Designing a nanobody against histone H3/H4

The target was histone H3/H4 from Streptosporangiaceae, possibly a single domain of it.

Target sequence: MRSDLVRAAELIVSSSRLKELQECSALLRKTRQRAEEIVTHAKRVLADAEREGDVERIMTCASQYEQARAAYCRVVNAYITLCRRINQERQELLRDCQEQPDGLVSGHA

Starting nanobody, numbered sequentially rather than by an antibody scheme: EVQLVESGGGLVQTGDSLRLSCAASGSLFNIQYMAWFRQAPGKQRELVARVMRDGDILYADFAKVRFTISRDTAKQTVYLQMSSLRPEDTAVYYCAVFKGSDFYWGQGTQVTVSS

Computed backbone of the complex, before any changes:
Amino acid sequence: MRSDLVRAAELIVSSSRLKELQECSALLRKTRQRAEEIVTHAKRVLADAEREGDVERIMTCASQYEQARAAYCRVVNAYITLCRRINQERQELLRDCQEQPDGLVSGHA
Amino acid sequence: EVQLVESGGGLVQTGDSLRLSCAASGSLFNIQYMAWFRQAPGKQRELVARVMRDGDILYADFAKVRFTISRDTAKQTVYLQMSSLRPEDTAVYYCAVFKGSDFYWGQGTQVTVSS
């Protein structure tokens, strides 16, 4: 009675949550790629400043490179966290489907 | 918040070798850039060599053949091995560390190479 209806609602919510997390993952992947490009560019600029030998420019470019690298690391950490969450949601969804016959749950969706 | 202590400088003869050390202390987490600079009398300070956290090394042209930078990540110590020293290498050698958004500088160690 309540158990069957509540379980069906929980599966719908979990599937919707998983889909949203996967869409966020695609966006984070693109953001990670862009952040990596910025780091690569900042490292080239630092190397140019180092070859020129201007201490003030080296210090500025090193700061900009570290800022880019720190931002990239934050995006990578967010992506890893999201991937763990997606795995967790998939495993919970699979357990819930195995506990309920597909025909019964599908009739409510 | 980072303190740097250089050592190993001194008076040597042309052709000699010298090893400089820079020990970092204080808040040492997340040092990204360790370097040696030098300043000869009447000249601007110039990069000698640096090592990044990932191990990437860069040398100034004058240092590529004769000098070697290395680091001990456990001790957060950077070394500069100098060989085939020449009078034009006479300078104050400075250790520098980049951490967070700031560069930290040592007080320098004098290297004097006599003819």
């Amino acid at each position: 009675m309540r158990s069957d209806l509540v379980r069906a609602a929980e599966l719908i919510v979990s599937s919707s949550r998983l889909k949203e997390l996967q869409e966020c993952s695609a966006l984070l992947r693109k953001t990670r790629q862009r952040a990596e490009e910025i780091v690569t560019h900042a490292k080239r600029v630092l190397a140019d400043a180092e070859r020129e030998g201007d201490v003030e420019r080296i210090m500025t470019c090193a700061s900009q490179y570290e800022q880019a690298r720190a931002a990239y690391c934050r995006v990578v950490n967010a992506y890893i966290t999201l991937c763990r969450r997606i795995n967790q949601e998939r495993q919970e969804l699979l357990r819930d489907c195995q506990e309920q016959p597909d025909g019964l749950v599908s009739g409510h969706a | 918040e980072v303190q740097l202590v250089e050592s190993g400088g001194g008076l040597v003869q042309t052709g000699d070798s010298l090893r400089l050390s820079c020990a970092a202390s204080g808040s040492l987490f997340n040092i990204q850039y360790m370097a040696w600079f030098r300043q000869a009398p009447g000249k601007q300070r110039e990069l000698v060599a640096r090592v990044m956290r990932d191990g990437d090394i860069l040398y100034a042209d004058f240092a590529k053949v004769r000098f070697t930078i290395s680091r001990d990540t456990a001790k957060q110590t950077v070394y500069l091995q100098m060989s085939s020293l020449r009078p034009e290498d006479t300078a104050v050698y400075y250790c520098a560390v980049f951490k967070g958004s700031d560069f930290y500088w040592g007080q320098g160690t004098q290297v004097t190479v006599s003819s």

Every structure and binding outcome here was computed, and none was measured.

The first candidate carried Y33H, in the binder's CDR1, where the tyrosine had packed against target L46 and E50 and hydrogen-bonded to E50. The predicted change in binding was a decrease, so the starting design remained the running best. Histidine only grazed target L46, E50 and A62, probably because its shorter side chain could not reach as far.

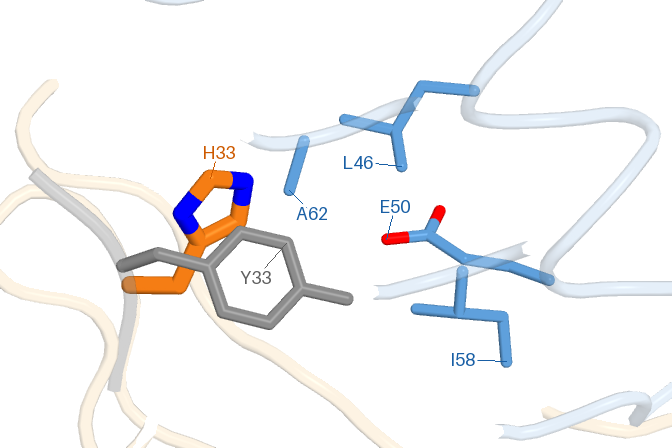
Y33H beside target L46, E50, I58 and A62, with the old side chain gray, the new one orange and target residues blue. Each close-up shows one of several predicted models, with close polar atoms joined by dashes; the description keeps to bonds found in a majority of the models.

Y33Q replaced the same tyrosine, with its packing and hydrogen bond, by glutamine. The prediction was that this greatly weakened binding. No reliable bound arrangement emerged. Glutamine can donate hydrogen bonds, but it lacks the broad, rigid ring that this site seemed to need.

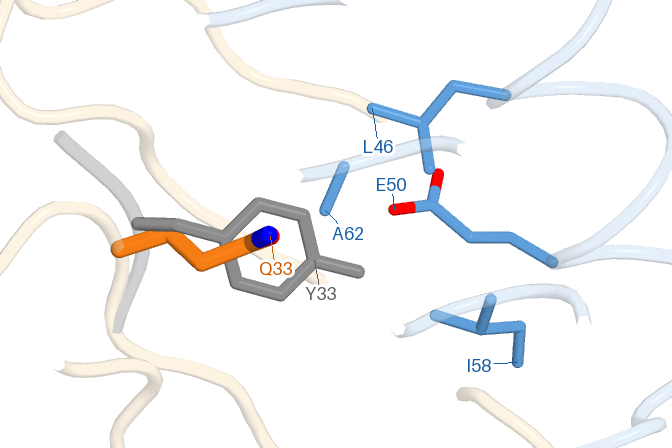
Y33Q with target L46, E50, I58 and A62.

Next came R50F+D54G+F98Y. In the binder's CDR2, R50 and D54 had formed salt bridges with target E50 and K43, respectively, while F98 in CDR3 had rested on target A62, S63 and E66. With these mutations, the binder was predicted to grip far worse. It could not be placed with confidence. Removing two charge pairs was a plausible cause, although no single mutation could be blamed.

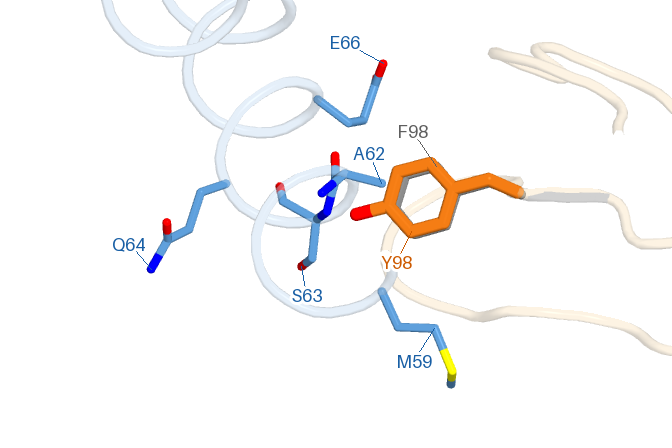
F98Y, overlaid on the earlier pose, with target M59, A62, S63, Q64 and E66.

R50N changed only the binder arginine that lay against target E50 and paired with its charge. The computed effect on binding was a large decrease. The pose was again uncertain, suggesting that a short, neutral amide could not replace arginine's reach and positive charge.

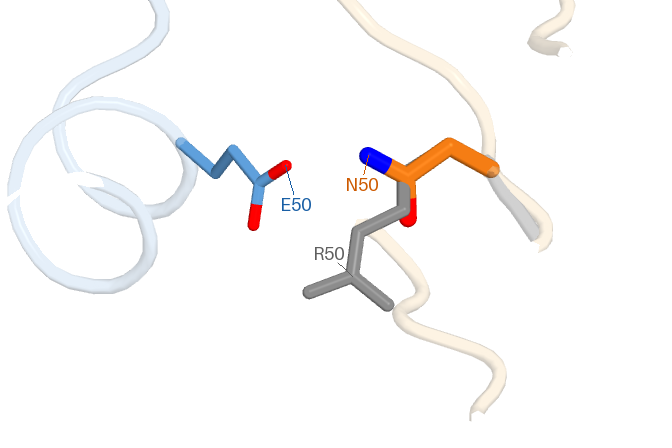
R50N, overlaid on the earlier pose, with target E50.

M52L altered a CDR2 methionine that had packed on target Y65. Modelling indicated that it strengthened binding, and this candidate became the running best. Leucine kept the Y65 contact, while binder D56 gained packing on target K43 and binder L58 on target A47. The less flexible leucine may have helped settle CDR2 against the helix.

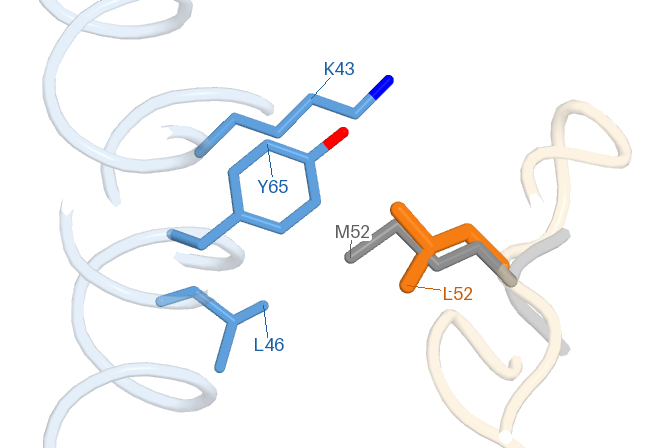
M52L with target K43, L46 and Y65.

In L58R+F98R+F103Y, the binder's L58 had touched target A47 and E50, its F98 target A62, S63 and E66, and its F103 target M59 and A62. This binder was predicted to grip about as well as the running best, which stayed in place. R58 formed a salt bridge with target E50, R98 hydrogen-bonded to the backbone of target M59, and Y103 hydrogen-bonded to target E56. However, R58 also approached the like charge of target R51, and binder D54 lost its bridge to target K43. Gains and losses may have cancelled.

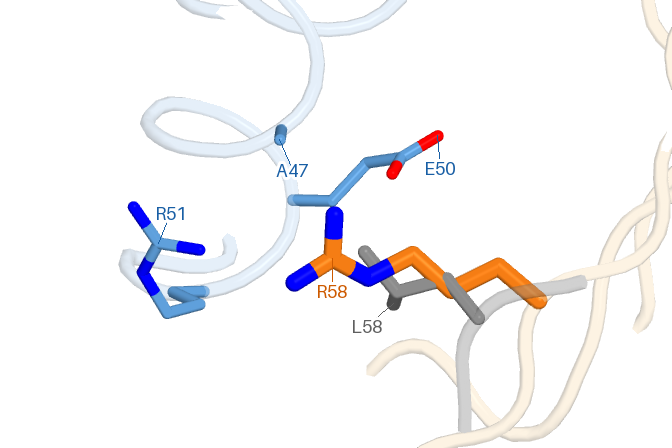
L58R with target A47, E50 and R51.

Y33I put a branched aliphatic residue in place of the tyrosine contacting target L46 and E50. Predicted binding fell sharply. There was no dependable pose to inspect, but hydrophobicity alone was apparently insufficient here.

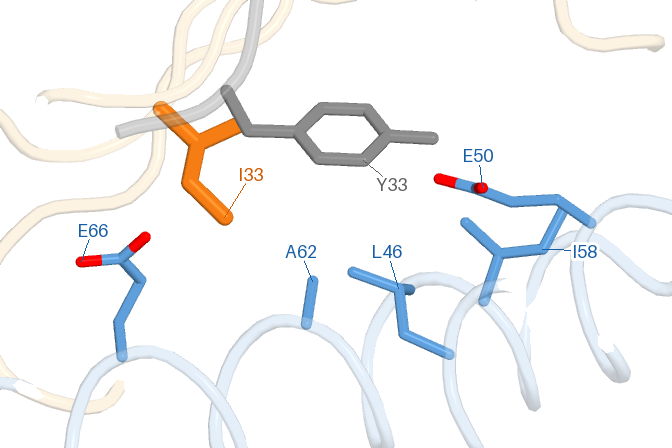
Y33I with target L46, E50, I58, A62 and E66.

Y33F removed just the hydroxyl through which that tyrosine had bonded to target E50. The calculation suggested that this weakened binding. Phenylalanine merely brushed E50 and no longer packed on target L46, so the hydrogen bond probably also held the ring in position.

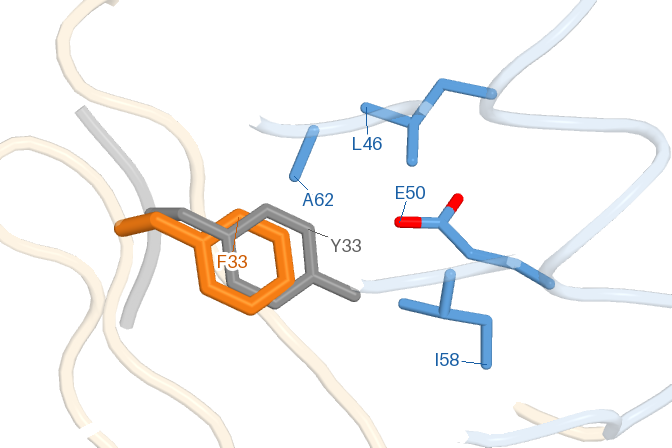
Y33F with target L46, E50, I58 and A62.

Q32F changed a CDR1 glutamine that had packed on target E66 and hydrogen-bonded to target R69. With it, the modelled grip was about the same, and the mutation was not kept. The ring lay against target A62, Y65 and E66, perhaps trading a hydrogen bond for packing of similar worth.

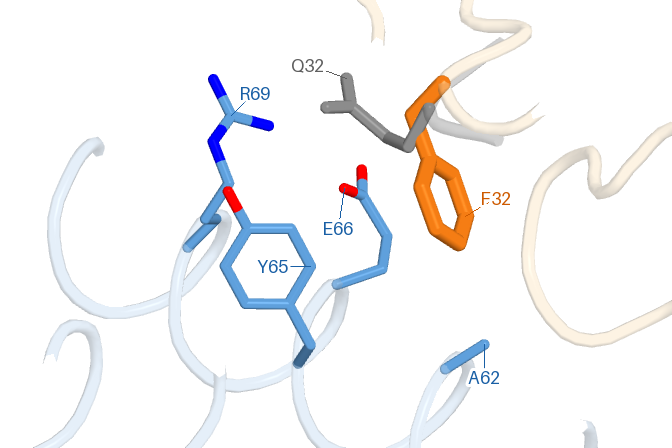
Q32F with target A62, Y65, E66 and R69.

F98L shrank the CDR3 residue sitting on target A62, S63 and E66. The predicted change in binding was an increase, and F98L joined M52L in the running best. Leucine kept those contacts. In the binder's framework, L47 now reached target I58 and W105 reached target M59, although the packing that binder D56 and L58 had gained earlier disappeared. The smaller side chain may have let the framework sit closer to this hydrophobic patch.

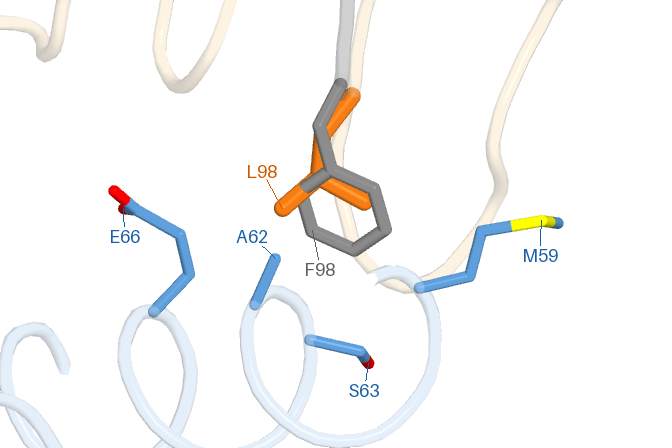
F98L with target M59, A62, S63 and E66.

Q32F was then tried on this background, where the glutamine packed only on target E66. The prediction was that it left binding essentially unchanged, so the running best stood. Phenylalanine covered target Y65, E66 and R69, but binder L47 lost target I58 and binder D54 lost its salt bridge to target K43, possibly offsetting the extra packing.

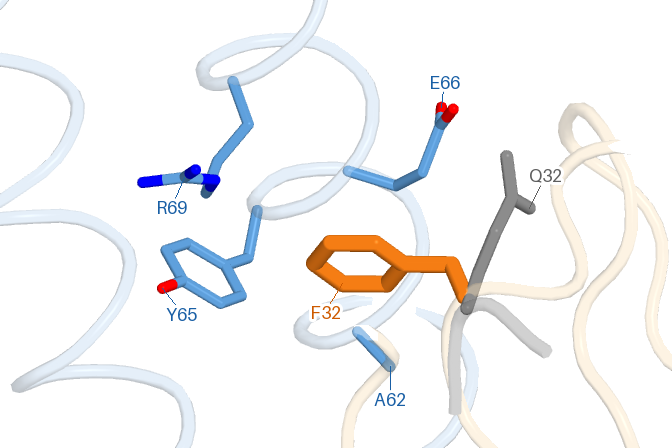
Q32F with target A62, Y65, E66 and R69.

Y33E+R50W+L58M changed three binder residues that all touched target E50, with Y33 by now also packing on target L46, I58 and A62. The resulting binder was expected to grip far worse. It had no convincing bound pose. The combination removed both a hydrogen bond and a salt bridge to E50 and put a negative charge nearby, any of which could have contributed.

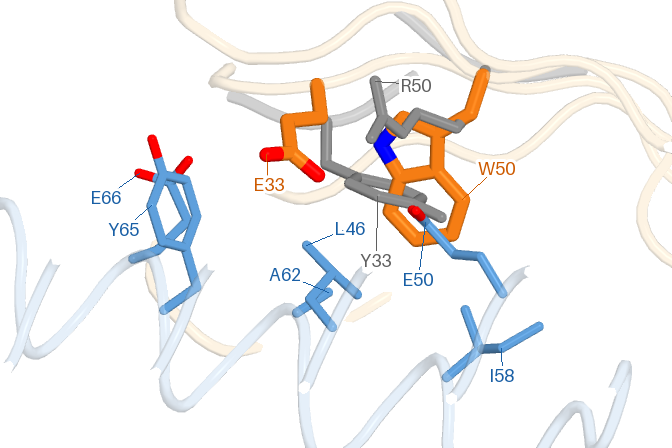
Y33E+R50W, overlaid on the earlier pose, with target L46, E50, I58, A62, Y65 and E66.

Y33R offered a positive charge in place of the tyrosine bonded to target E50 and packed among L46, I58 and A62. The computed result was a large decrease in binding. No trustworthy pose was found. Arginine could in principle pair with glutamate, but it probably suited the hydrophobic surroundings poorly.

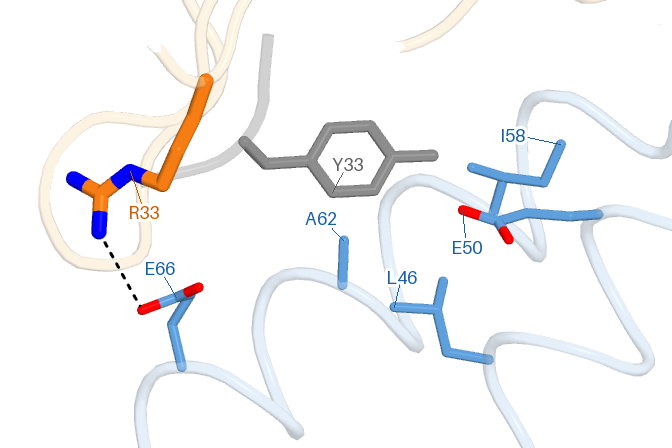
Y33R with target L46, E50, I58, A62 and E66.

Y33F+D56R+L58R altered that tyrosine, the binder aspartate paired with target K43, and the binder leucine resting on target E50. Modelling indicated that the set greatly weakened binding. F33 retained only target A62, R56 faced the like charge of K43, and binder D54 lost its K43 bridge too. R58 bridged to E50 but again sat near target R51. Charge repulsion probably added to the cost already seen for Y33F alone.

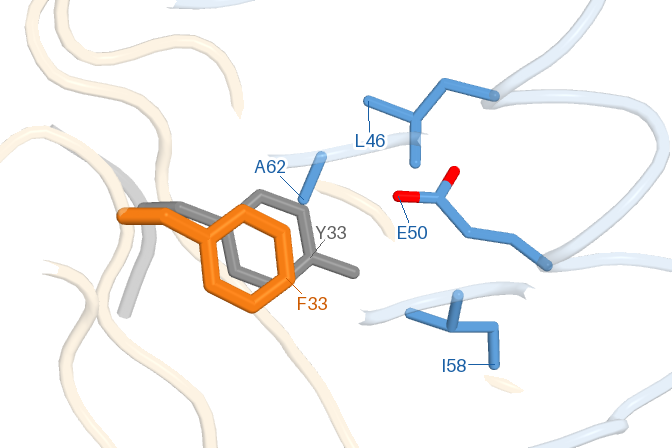
Y33F with target L46, E50, I58 and A62.

L52V shortened a CDR2 leucine that by this stage only skimmed target K43 and Y65. With valine, the binder was predicted to grip worse. V52 made no lasting target contact, and binder D54 and D56 both lost their salt bridges to K43, although binder S101 gained a backbone hydrogen bond to target S63. Position 52 may therefore have mattered mainly by positioning its loop.

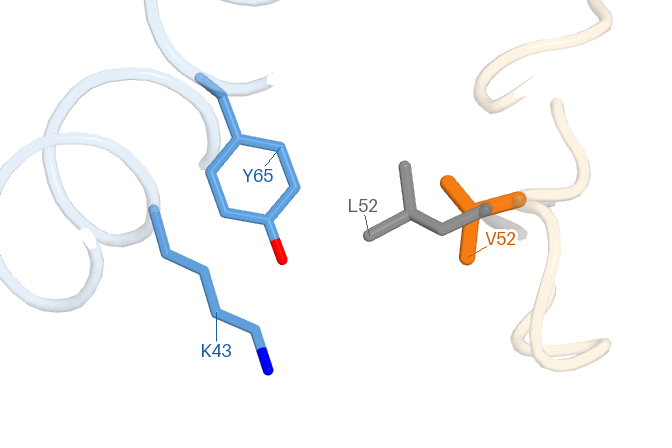
L52V with target K43 and Y65.

Q32R+Y33R+L58Y replaced the binder's glutamine on target E66, its tyrosine on target L46, E50, I58 and A62, and its leucine on E50. Predicted binding dropped steeply. R32 found no stable partner and R33 hardly reached target A62 and E66, while Y58 still packed on E50. Y33R had been very costly alone and could have accounted for the result.

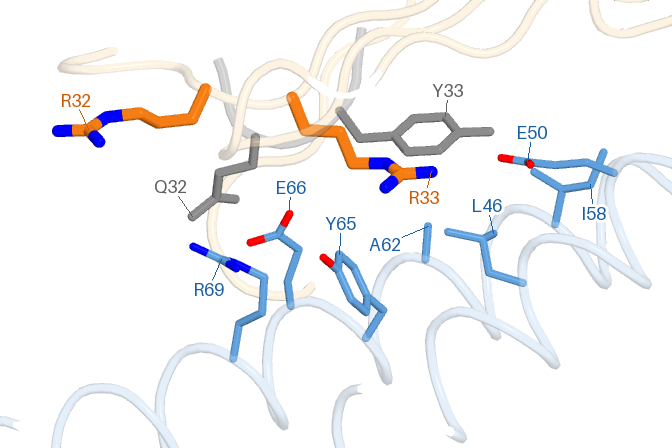
Q32R+Y33R with target L46, E50, I58, A62, Y65, E66 and R69.

I31A+Q32F+S101G spanned CDR1 and CDR3. Binder I31 had made no consistent target contact, Q32 had packed on target E66, and S101 had lightly touched target S63 and Q67. The prediction was that the combination strengthened binding, and it became the running best. A31 stayed clear of the target, F32 covered target Y65, E66 and R69, and the backbones of binder G100 and G101 both hydrogen-bonded to E66. The same L47 and D54 contacts were lost as with Q32F alone. Since Q32F had twice been neutral, the gain probably required at least one of the other mutations, perhaps through a better-seated CDR3, but neither was tested separately.

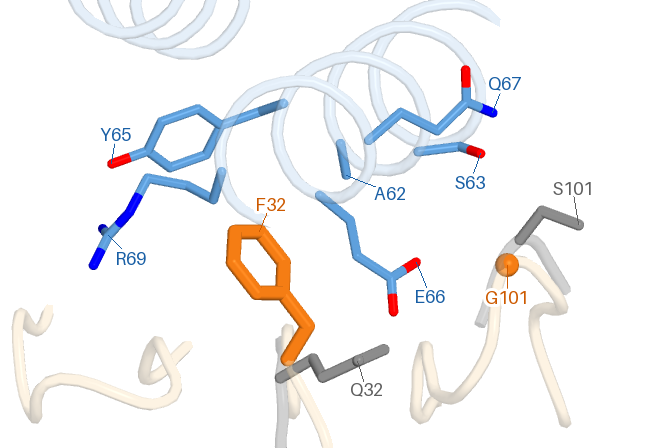
Q32F+S101G with target A62, S63, Y65, E66, Q67 and R69.

D54A removed a CDR2 aspartate whose salt bridge had now shifted to target R69. The modelled grip stayed about the same, and the aspartate was retained. Alanine made no persistent contact, and binder L58 slipped off target E50. A salt bridge that switched partners so readily may have contributed little.

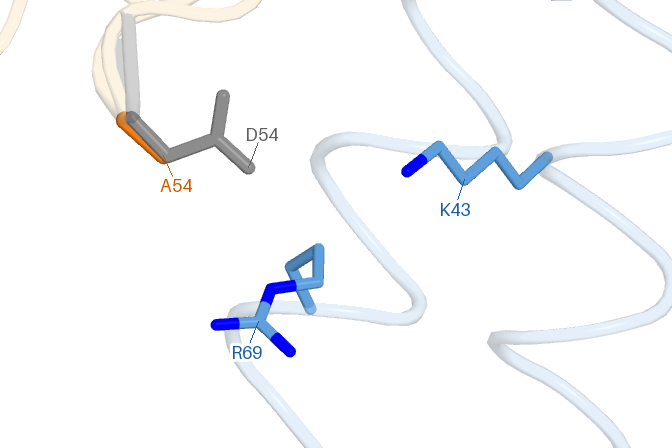
D54A with target K43 and R69.

L58F+G100D+G101S changed the binder leucine on target E50 and the two glycines whose backbones bonded to target E66. The predicted change in binding was negligible, so the set was not adopted. F58 packed on target E50 and R51, binder L47 regained target I58, and D100 and S101 kept both backbone bonds. Those bonds evidently did not require glycine.

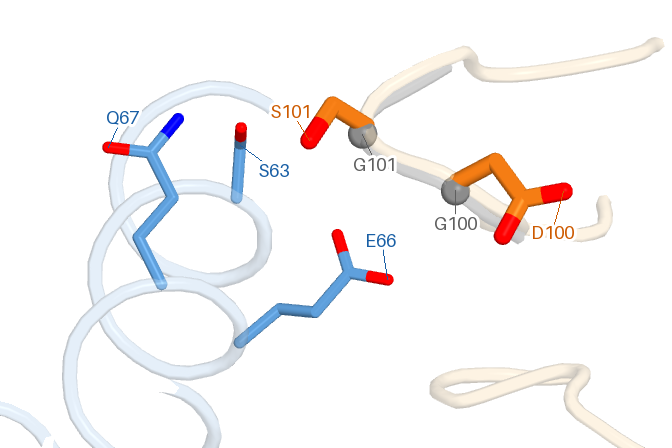
G100D+G101S with target S63, E66 and Q67.

The best design overall carried I31A+Q32F+M52L+F98L+S101G. It was predicted to bind far better than the start, with a confidently modelled interface.

Final sequence: EVQLVESGGGLVQTGDSLRLSCAASGSLFNAFYMAWFRQAPGKQRELVARVLRDGDILYADFAKVRFTISRDTAKQTVYLQMSSLRPEDTAVYYCAVLKGGDFYWGQGTQVTVSS

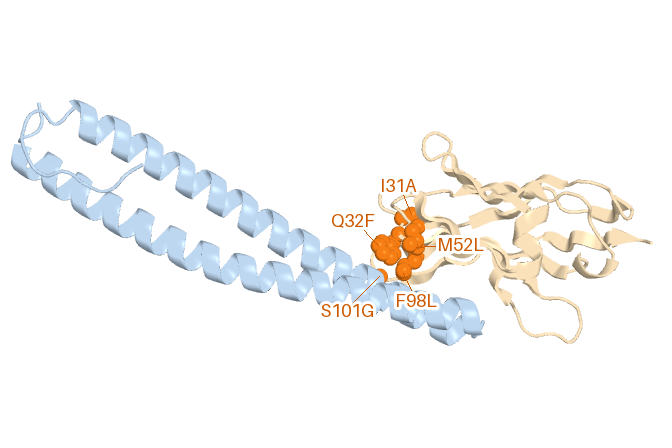
The final complex, with the target pale blue, the binder pale orange and side chains that differ from the start as orange spheres.

The predictions favored, above all, two binder partners for target E50: tyrosine at 33, whose ring also packed on target L46, I58 and A62, and arginine at 50 for the salt bridge. Every replacement tried at either position lowered predicted binding. Leucine was preferred at binder 52 over methionine or valine, and at binder 98 over phenylalanine. Binder F37, R45, F103 and W105 covered the hydrophobic patch of target V55, I58, M59 and A62, although none was tested alone.

Around target E66, the best model combined CDR3 backbone hydrogen bonds with a phenylalanine at binder 32, where glutamine had served about equally well. Aspartate at binder 56 complemented target K43, whereas positions 54 and 58 appeared more tolerant. The predictions argued against disturbing Y33 or R50, shortening L52 and, less certainly, placing positive charge beside target K43. Additional polar contacts did not by themselves ensure stronger predicted binding.